# Design review: an antibody Fv against the KTSC domain

The target is the KTSC domain: MYFYDKCLNQEIIMKKVKSSNISYIGYFESDSLLYICFNETESVYRYKNIPKSLYNKLMEAKSKGTFLSEKIKPFPKKYSYKKLKGGIYAR

The starting Fv, with heavy (HC) and light (LC) chains each numbered sequentially: VH: QVQLVQSGAEVKKPGASVKVSCKASGYTFENSAINWVRQATGQGLEWMGGMLPVLNVAGYAQKFQGRVTMTTNTAISTAYMELSSLRSEDTAVYYCVREQVVARPDYEDEIFDPWGQGTLVTVSS VL: QSVLTQPPSASGTPGQRVTISCSGSSSNIGRNSVSWYQQLPGTAPKLLIYSNNNRPSGVPDRFSGSKSGTSASLAIGGLQSEDEADYYCAANIAFGFFGQVFGGGTRLTVL

Modelled complex:
């Protein structure tokens, strides 16, 4: 599954995850960008300055929603984010 | 400066097709969607569909599904809208418009800017 | 039928403040930003307001926009004769990759 980031002109690989809150997660390593698609809204959010090690911990977490809420969302100046327009698609 | 320049006015008979061109300049053509909006005389604006060239993806308003095709030729930075099975109610000015991303503090927004000059298509017997 | 509802006409005299309403739903204005377009007679639409209340460069500050819930409003202060035009509200399509839904337009007459 994919998401097209129009600002970067970049197609992002989005991985389906098992979570009550999150449907897809993508990571663009060269720019340290994390993409989260939420179940309820189907909206995609891009988080900046996410090190690969933090992404790996998120992907290994038992509860990805809890990890996001405790380790990333509380720090909006360090991990600034924006809601992006668009959706997840298949090739 | 970004510009969209459209092909000239057309007169068509009912049942014919029309293909309107829209040549873009001043930006990387393939990276922004081109949308098509029409306006019948004395009427409001009606979105017809859009096309994102880099993904080769088109989407059409339900009203036009099956009658409209939106394509691009990226080598010459040109978008096309073809409307088939024309009727008198298709008489309108047809606009191409770039869908531009704008940054806001909490979100990225999308706006229609700039608009082409419009192409009058008249359908009469 | 337009997706967004605007009054078909509005009027004012020079120097007055005029407002134009735009009513939508939770699926459009409620979830997405609102744009406003000005269309002078015989011309293409021009972006007037974006992201609810932002003016692009070159738009006078007497034009302002607002959004509350599922409704939006365009205000024109210090009305001038050159403001006589059609005004359209628009909202981005909530789940689409492209496009906007439009109001039916408001013809503003300056008396």
């Amino acid at each position: 599954m994919y998401f097209y980031d129009k600002c970067l002109n970049q197609e992002i690989i989005m991985k389906k995850v098992k979570s009550s809150n999150i449907s897809y997660i993508g990571y663009f390593e060269s720019d340290s960008l994390l993409y989260i698609c939420f179940n309820e809204t189907e909206s995609v959010y891009r988080y900046k300055n996410i090190p690969k090690s933090l992404y790996n911990k998120l992907m290994e977490a038992k509860s990805k929603g809890t990890f996001l809420s405790e380790k990333i969302k509380p720090f909006p100046k360090k991990y600034s984010y924006k809601k992006l327009k668009g959706g997840i698609y298949a090739r | 400066q970004v510009q969209l320049v459209q092909s000239g006015a057309e007169v068509k008979k009912p049942g014919a097709s029309v293909k309107v061109s829209c040549k873009a300049s001043g930006y990387t053509f393939e990276n922004s969607a081109i949308n098509w909006v029409r306006q019948a005389t004395g009427q409001g604006l009606e979105w017809m569909g859009g096309m994102l060239p880099v993904l080769n993806v088109a989407g059409y308003a339900q009203k036009f599904q099956g009658r409209v095709t939106m394509t691009t030729n990226t080598a010459i930075s040109t978008a096309y809208m073809e409307l088939s099975s024309l009727r008198s109610e298709d008489t309108a000015v047809y606009y191409c418009v770039r869908e531009q991303v704008v940054a806001r503090p909490d979100y990225e927004d999308e706006i229609f800017d700039p608009w082409g000059q419009g192409t009058l298509v008249t359908v009469s017997s | 039928q337009s997706v967004l509802t605007q009054p078909p006409s509005a009027s004012g005299t020079p120097g007055q403040r005029v407002t134009i309403s735009c009513s939508g739903s939770s699926s459009n204005i409620g979830r997405n930003s609102v744009s406003w377009y000005q269309q002078l007679p015989g011309t293409a639409p021009k972006l007037l307001i974006y992201s609810n209340n932002n003016r692009p460069s070159g738009v006078p500050d007497r034009f302002s926009g607002s959004k509350s819930g599922t409704s939006a409003s365009l205000a024109i202060g210090g009305l001038q004769s050159e403001d006589e035009a059609d005004y359209y509200c628009a909202a981005n399509i909530a789940f689409g990759f492209f496009g906007q839904v439009f109001g039916g337009g408001t013809r503003l007459t300056v008396l």

All structures and outcomes here are computed predictions, and none has been checked by experiment.

## Trial 1: HC Asp106

The edit is glutamine in place of HC Asp106, a CDR-H3 residue whose backbone hydrogen-bonds to that of target Lys83. Predicted binding is essentially unchanged, and the starting design remains the incumbent. Glutamine keeps the bond, which suggests that the main chain matters most here.

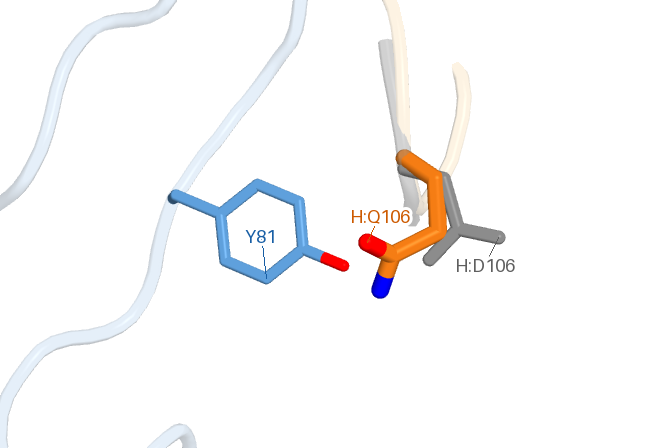
HC Asp106 (gray) and its glutamine replacement (orange) are shown with target Tyr81 (blue). In every panel, a dashed line is a polar contact in that particular model; the description keeps to bonds found in a majority of the models.

## Trial 2: LC Arg31 and Phe97

This trial puts leucine in place of LC Arg31, which grazes target Thr41 and Lys83, and isoleucine in place of LC Phe97, which makes a backbone hydrogen bond to target Lys6. The pair ranks lower and is dropped. Its placement on the target is uncertain, and neither edit can be blamed alone.

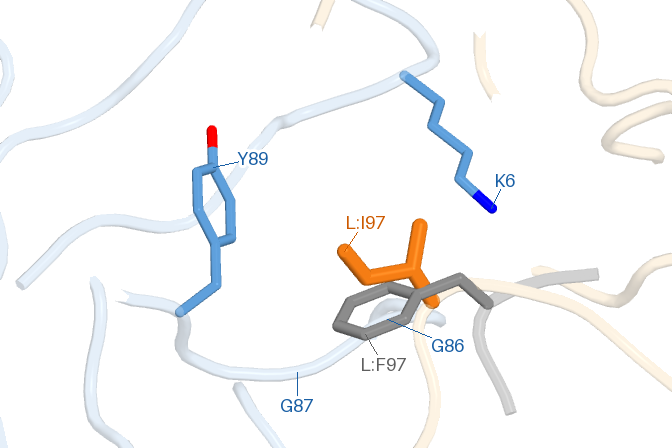
Isoleucine replaces LC Phe97, with target Lys6, Gly86, Gly87 and Tyr89.

## Trial 3: LC Phe97

Glycine in place of LC Phe97 removes the side chain from the CDR-L3 residue bonded to target Lys6. Predicted binding is weaker, so the incumbent stands. No reliable complex emerges, but glycine may leave the loop too flexible.

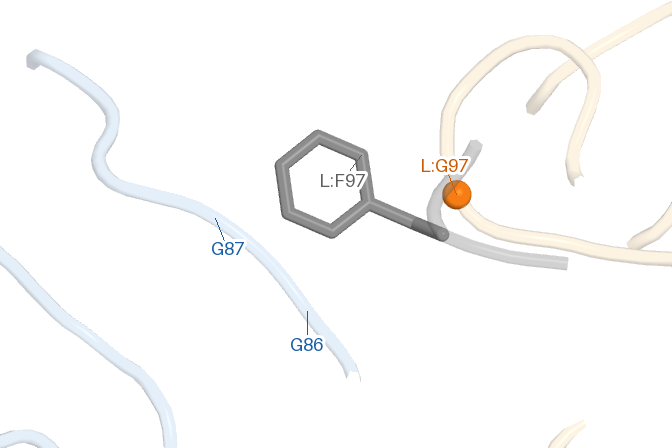
Glycine replaces LC Phe97, overlaid on the earlier pose with target Gly86 and Gly87.

## Trial 4: HC Glu110

Glutamine goes in place of HC Glu110, which lies against target Lys6 and Lys85 and forms a salt bridge with the former. The ranking holds about level, and the edit is not kept. Gln110 retains only the Lys85 contact. HC Asn31 also leaves target Asn9, and HC Glu108 loses its salt bridge to target Arg46. The charge at HC 110 therefore appears dispensable.

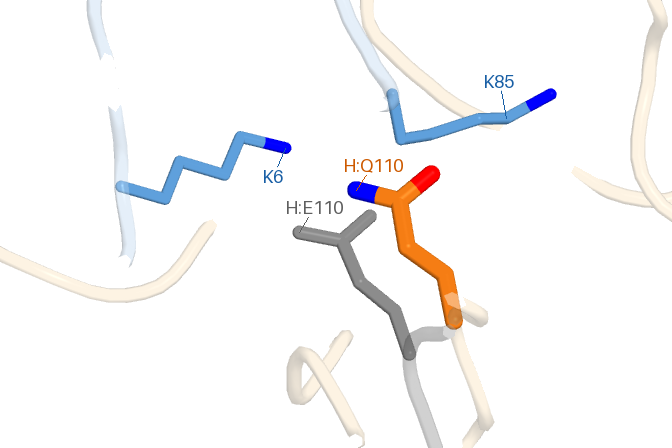
Glutamine replaces HC Glu110, with target Lys6 and Lys85.

## Trial 5: HC Val54 and LC Arg31

The edits are leucine in place of HC Val54, which rests on target Tyr4, and aspartate in place of LC Arg31, at the fringe of target Thr41 and Lys83. The variant ranks lower and is set aside. Without a dependable pose, crowding at Tyr4 and the charge reversal both remain possible causes.

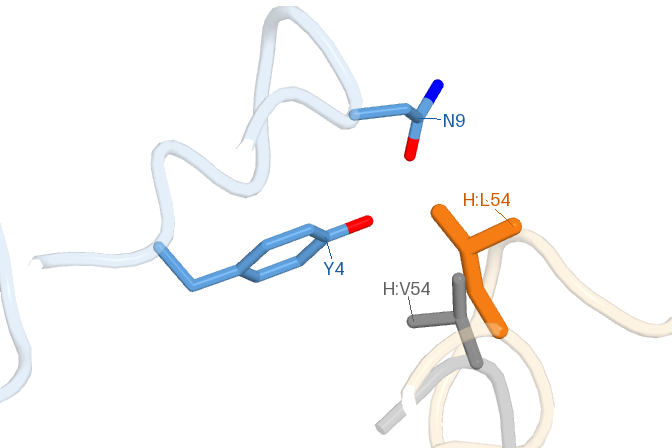
Leucine replaces HC Val54, with target Tyr4 and Asn9.

## Trial 6: HC Tyr107

Tryptophan in place of HC Tyr107 enlarges a CDR-H3 ring that lies against target Lys83. There is no real change in predicted binding, so tyrosine stays. Tryptophan makes the same contact, and its extra surface apparently finds nothing more to cover.

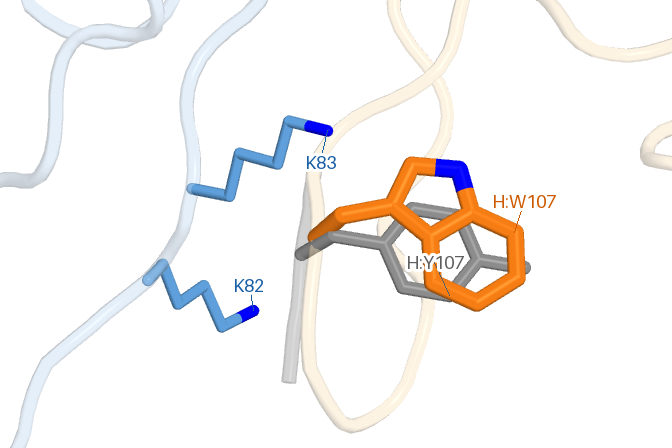
Tryptophan replaces HC Tyr107, with target Lys82 and Lys83.

## Trial 7: HC Leu55

In CDR-H2, phenylalanine goes in place of HC Leu55, which touches target Tyr4 and Tyr89. It ranks lower than the incumbent, and leucine is retained. The binding mode is unresolved, though a rigid ring may fit poorly beside the two tyrosines.

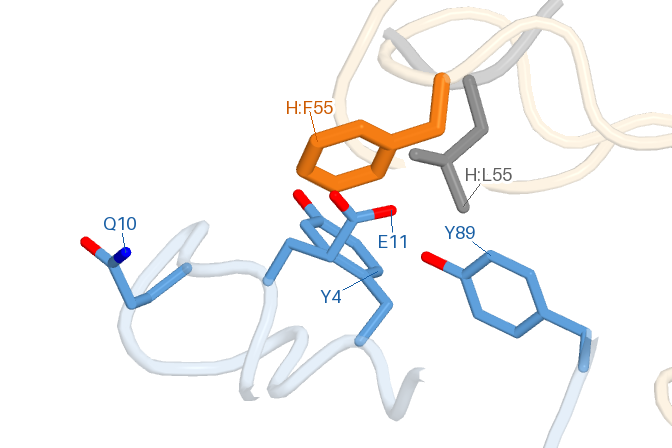
Phenylalanine replaces HC Leu55, with target Tyr4, Gln10, Glu11 and Tyr89.

## Trial 8: HC Glu110 and LC Phe97

Leucine goes in place of both HC Glu110, which contacts target Lys6 and Lys85, and LC Phe97, with its backbone bond to Lys6. Predicted binding is far stronger, and this design becomes the incumbent.

HC Leu110 stays against target Lys85, while LC Leu97 keeps the backbone bond and reaches target Tyr89. HC Glu99 takes over the salt bridge to target Lys6. HC Glu108 and LC Arg31 gain hydrogen bonds to the target backbone at Lys85 and Thr41, respectively, although Glu108 loses its bridge to target Arg46. Leucine plausibly suits both a lysine's hydrocarbon stem and a tyrosine ring, but the gain belongs to the pair.

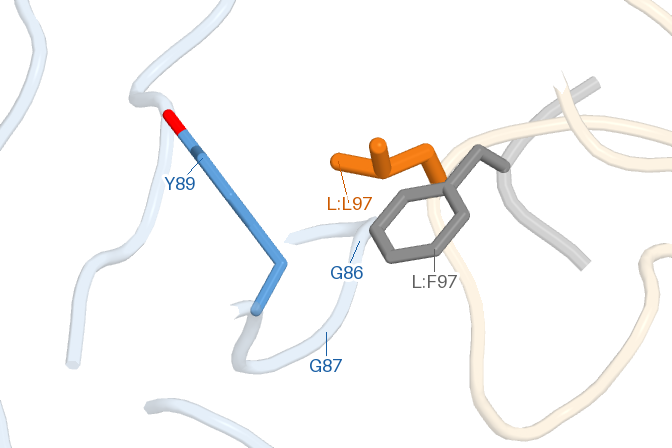
Leucine replaces LC Phe97, with target Gly86, Gly87 and Tyr89.

## Trial 9: HC Val57

Leucine in place of HC Val57 lengthens a CDR-H2 side chain that has no consistent target contact. The design ranks higher and is carried forward. Leu57 meets target Tyr89, probably thanks to its longer reach, and LC Phe95 settles against target Thr41.

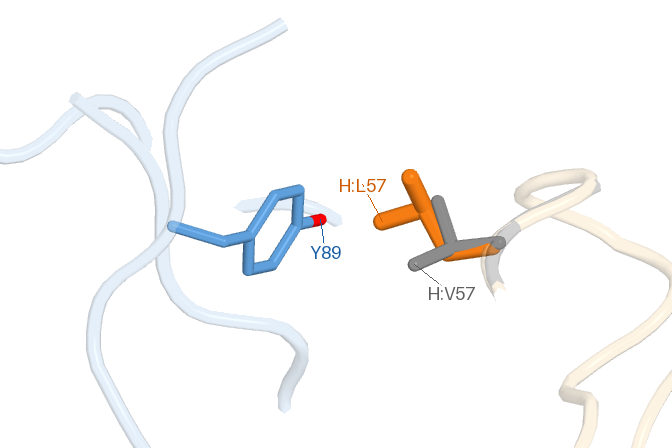
Leucine replaces HC Val57, with target Tyr89.

## Trial 10: HC Leu52

Valine in place of HC Leu52 shortens a side chain resting on target Tyr4. Stronger predicted binding makes this the new incumbent. Valine still touches Tyr4, while HC Leu55, Glu99 and Tyr107 gain packing against target Glu11, Lys6 and Lys83, respectively. HC Asn31 leaves target Asn9, HC Leu55 leaves target Tyr89, and HC Glu108 loses its bond to target Lys85. The smaller residue may let the surrounding loops seat better.

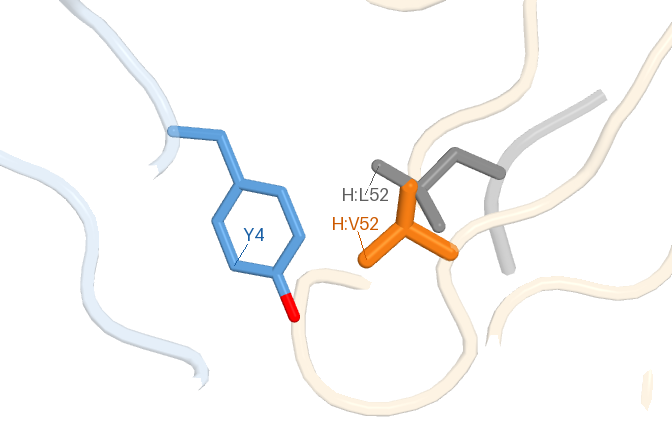
Valine replaces HC Leu52, with target Tyr4.

## Trial 11: HC Leu55 and Pro105

This trial puts valine in place of HC Leu55, now against target Tyr4 and Glu11, and alanine in place of HC Pro105, which brushes target Lys82. The result ranks far lower and is discarded. Both positions keep their contacts and HC Asn31 regains target Asn9, but HC Val101 parts from target Cys7 and LC Leu97 from target Tyr4. Either a shorter side chain or a looser CDR-H3 could be responsible.

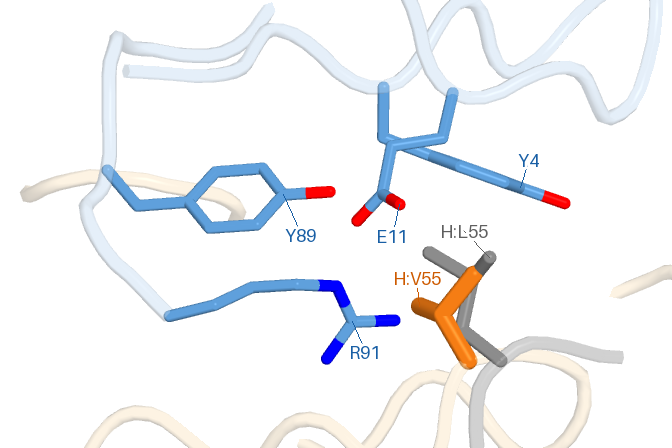
Valine replaces HC Leu55, with target Tyr4, Glu11, Tyr89 and Arg91.

## Trial 12: HC Glu108 and LC Ser33

The edits are leucine in place of HC Glu108 and glutamine in place of LC Ser33, which skims target Lys85. In the incumbent, Glu108 again bridges to target Arg46, pairs backbones with target Lys83 and touches target Leu84, while lying near the like-charged target Asp5. Predicted binding is far weaker, and neither edit is kept. No trustworthy pose results. Losing the salt bridge is a plausible cause, as is the added bulk at LC 33.

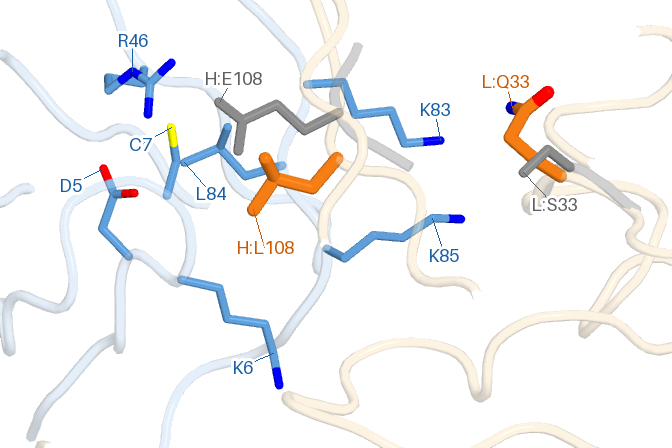
Leucine replaces HC Glu108 and glutamine replaces LC Ser33, overlaid on the earlier pose with target Asp5, Lys6, Cys7, Arg46, Lys83, Leu84 and Lys85.

## Trial 13: HC Val101

Serine goes in place of HC Val101, which sits against target Lys6 and Cys7. The variant ranks far lower, so valine stays. Serine hardly reaches either residue. LC Asn92 loses a backbone hydrogen bond to target Lys85 and LC Leu97 leaves target Tyr4, though HC Glu108 gains contact with target Lys82. This spot seems to need nonpolar bulk.

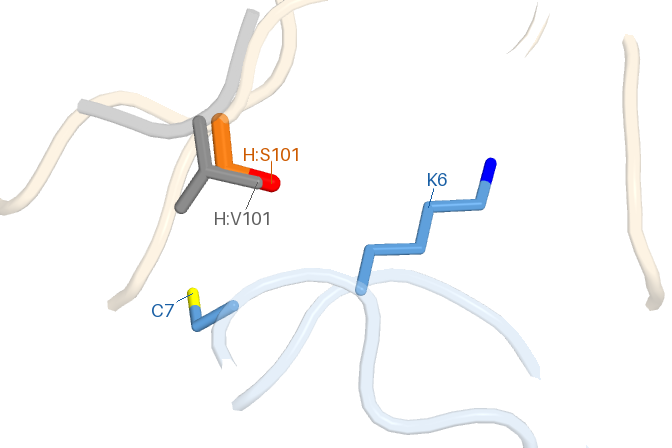
Serine replaces HC Val101, with target Lys6 and Cys7.

## Trial 14: HC Leu57

The edit is phenylalanine in place of HC Leu57, which contacts target Tyr89 and Arg91. With predicted binding weaker, the incumbent holds. The ring only grazes target Ala90, and contacts lapse between HC Glu99 and target Lys6 (packing), HC Val101 and target Cys7, and LC Asn92 and target Lys85. Accommodating the ring may shift the wider interface.

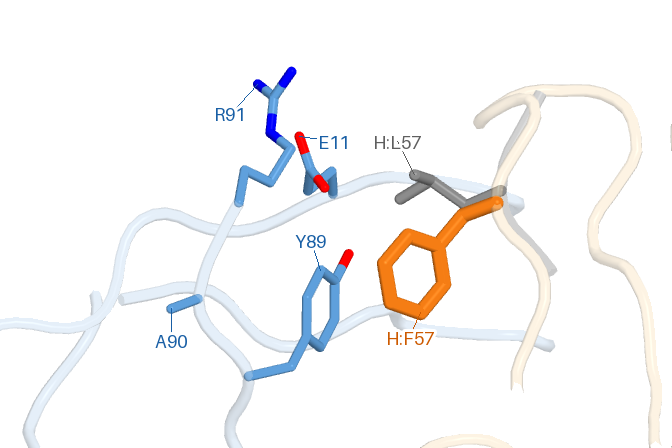
Phenylalanine replaces HC Leu57, with target Glu11, Tyr89, Ala90 and Arg91.

## Trial 15: HC Asn31 and Leu57

Arginine goes in place of HC Asn31, which lightly touches target Asn9, and threonine in place of HC Leu57, against target Tyr89 and Arg91. The pair ranks higher and becomes the incumbent. HC Arg31 lies against Asn9 and makes a backbone hydrogen bond to it, while LC Phe95 pairs backbones with target Gly87. HC Thr57 has no lasting target contact. The new bonds may outweigh the lost packing, but the two edits' effects cannot be separated.

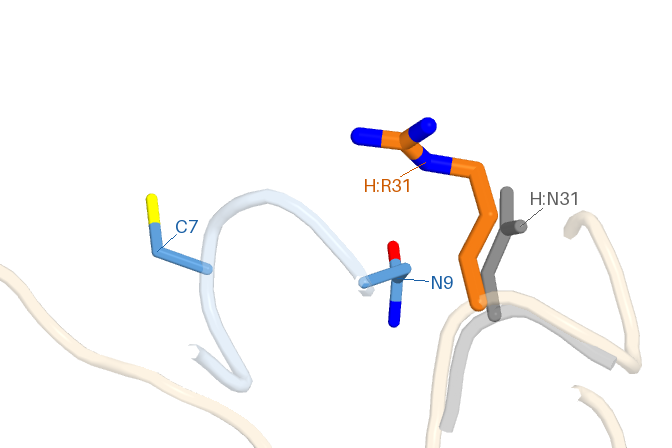
Arginine replaces HC Asn31, with target Cys7 and Asn9.

## Trial 16: HC Ser32

Aspartate in place of HC Ser32 adds charge to a CDR-H1 position in marginal contact with target Asn9. Predicted binding is far weaker, and serine is kept. Aspartate only brushes target Lys6. HC Arg31 loses its bond to target Asn9, HC Val52 leaves target Tyr4 and HC Leu55 leaves target Glu11, while LC Phe95 picks up target Glu42. A poorly paired carboxylate may displace the heavy-chain loops.

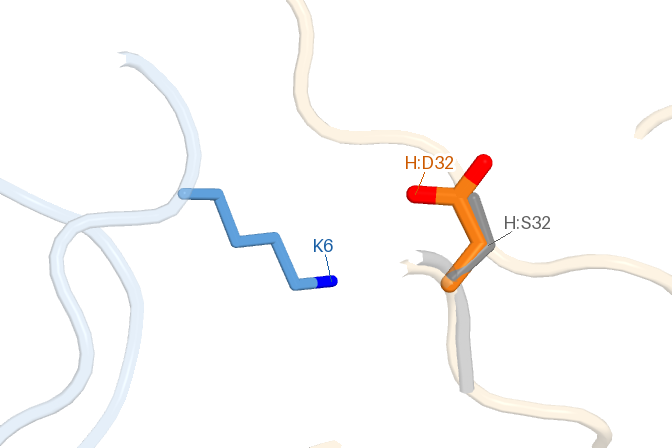
Aspartate replaces HC Ser32 near target Lys6, with the old binder overlaid on the new pose.

## The resulting design

The best design comes from trial 15 and ranks far higher than the start. It carries HC Arg31, Val52, Thr57 and Leu110 with LC Leu97, and its interface is predicted with confidence.

Its sequence: VH: QVQLVQSGAEVKKPGASVKVSCKASGYTFERSAINWVRQATGQGLEWMGGMVPVLNTAGYAQKFQGRVTMTTNTAISTAYMELSSLRSEDTAVYYCVREQVVARPDYEDLIFDPWGQGTLVTVSS VL: QSVLTQPPSASGTPGQRVTISCSGSSSNIGRNSVSWYQQLPGTAPKLLIYSNNNRPSGVPDRFSGSKSGTSASLAIGGLQSEDEADYYCAANIAFGLFGQVFGGGTRLTVL

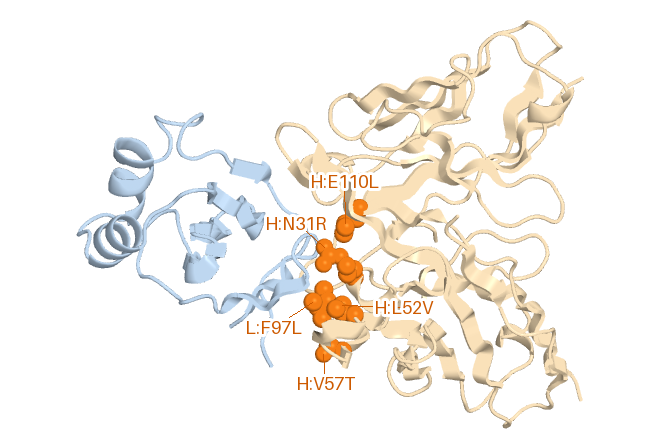
The final complex has the target in pale blue, the binder in pale orange and the side chains changed from the start as orange spheres.

## What this target wants

The predictions favor main-chain hydrogen bonding along the target's C-terminal stretch: HC Arg104, Asp106 and Glu108 with target Lys82 and Lys83, and LC Phe95 and Gly96 with target Gly87. Around these bonds they favor moderately sized aliphatic side chains, with HC Val52 and Leu55 on target Tyr4, HC Val101 on target Lys6 and Cys7, HC Leu110 on target Lys6 and Lys85, and LC Leu97 on target Tyr4 and Tyr89.

The favored design keeps acids at HC 99 and 108, opposite target Lys6 and Arg46, but needs none at HC 110. HC Arg31 engages target Asn9, though its support comes only in combination with HC Thr57.

The predictions argue against phenylalanine at HC 55 or 57, serine at HC 101, aspartate at HC 32 and glycine at LC 97. Replacing HC Val54, Pro105 or Glu108, or LC Arg31 or Ser33, also calls for caution, although that evidence rests on paired edits.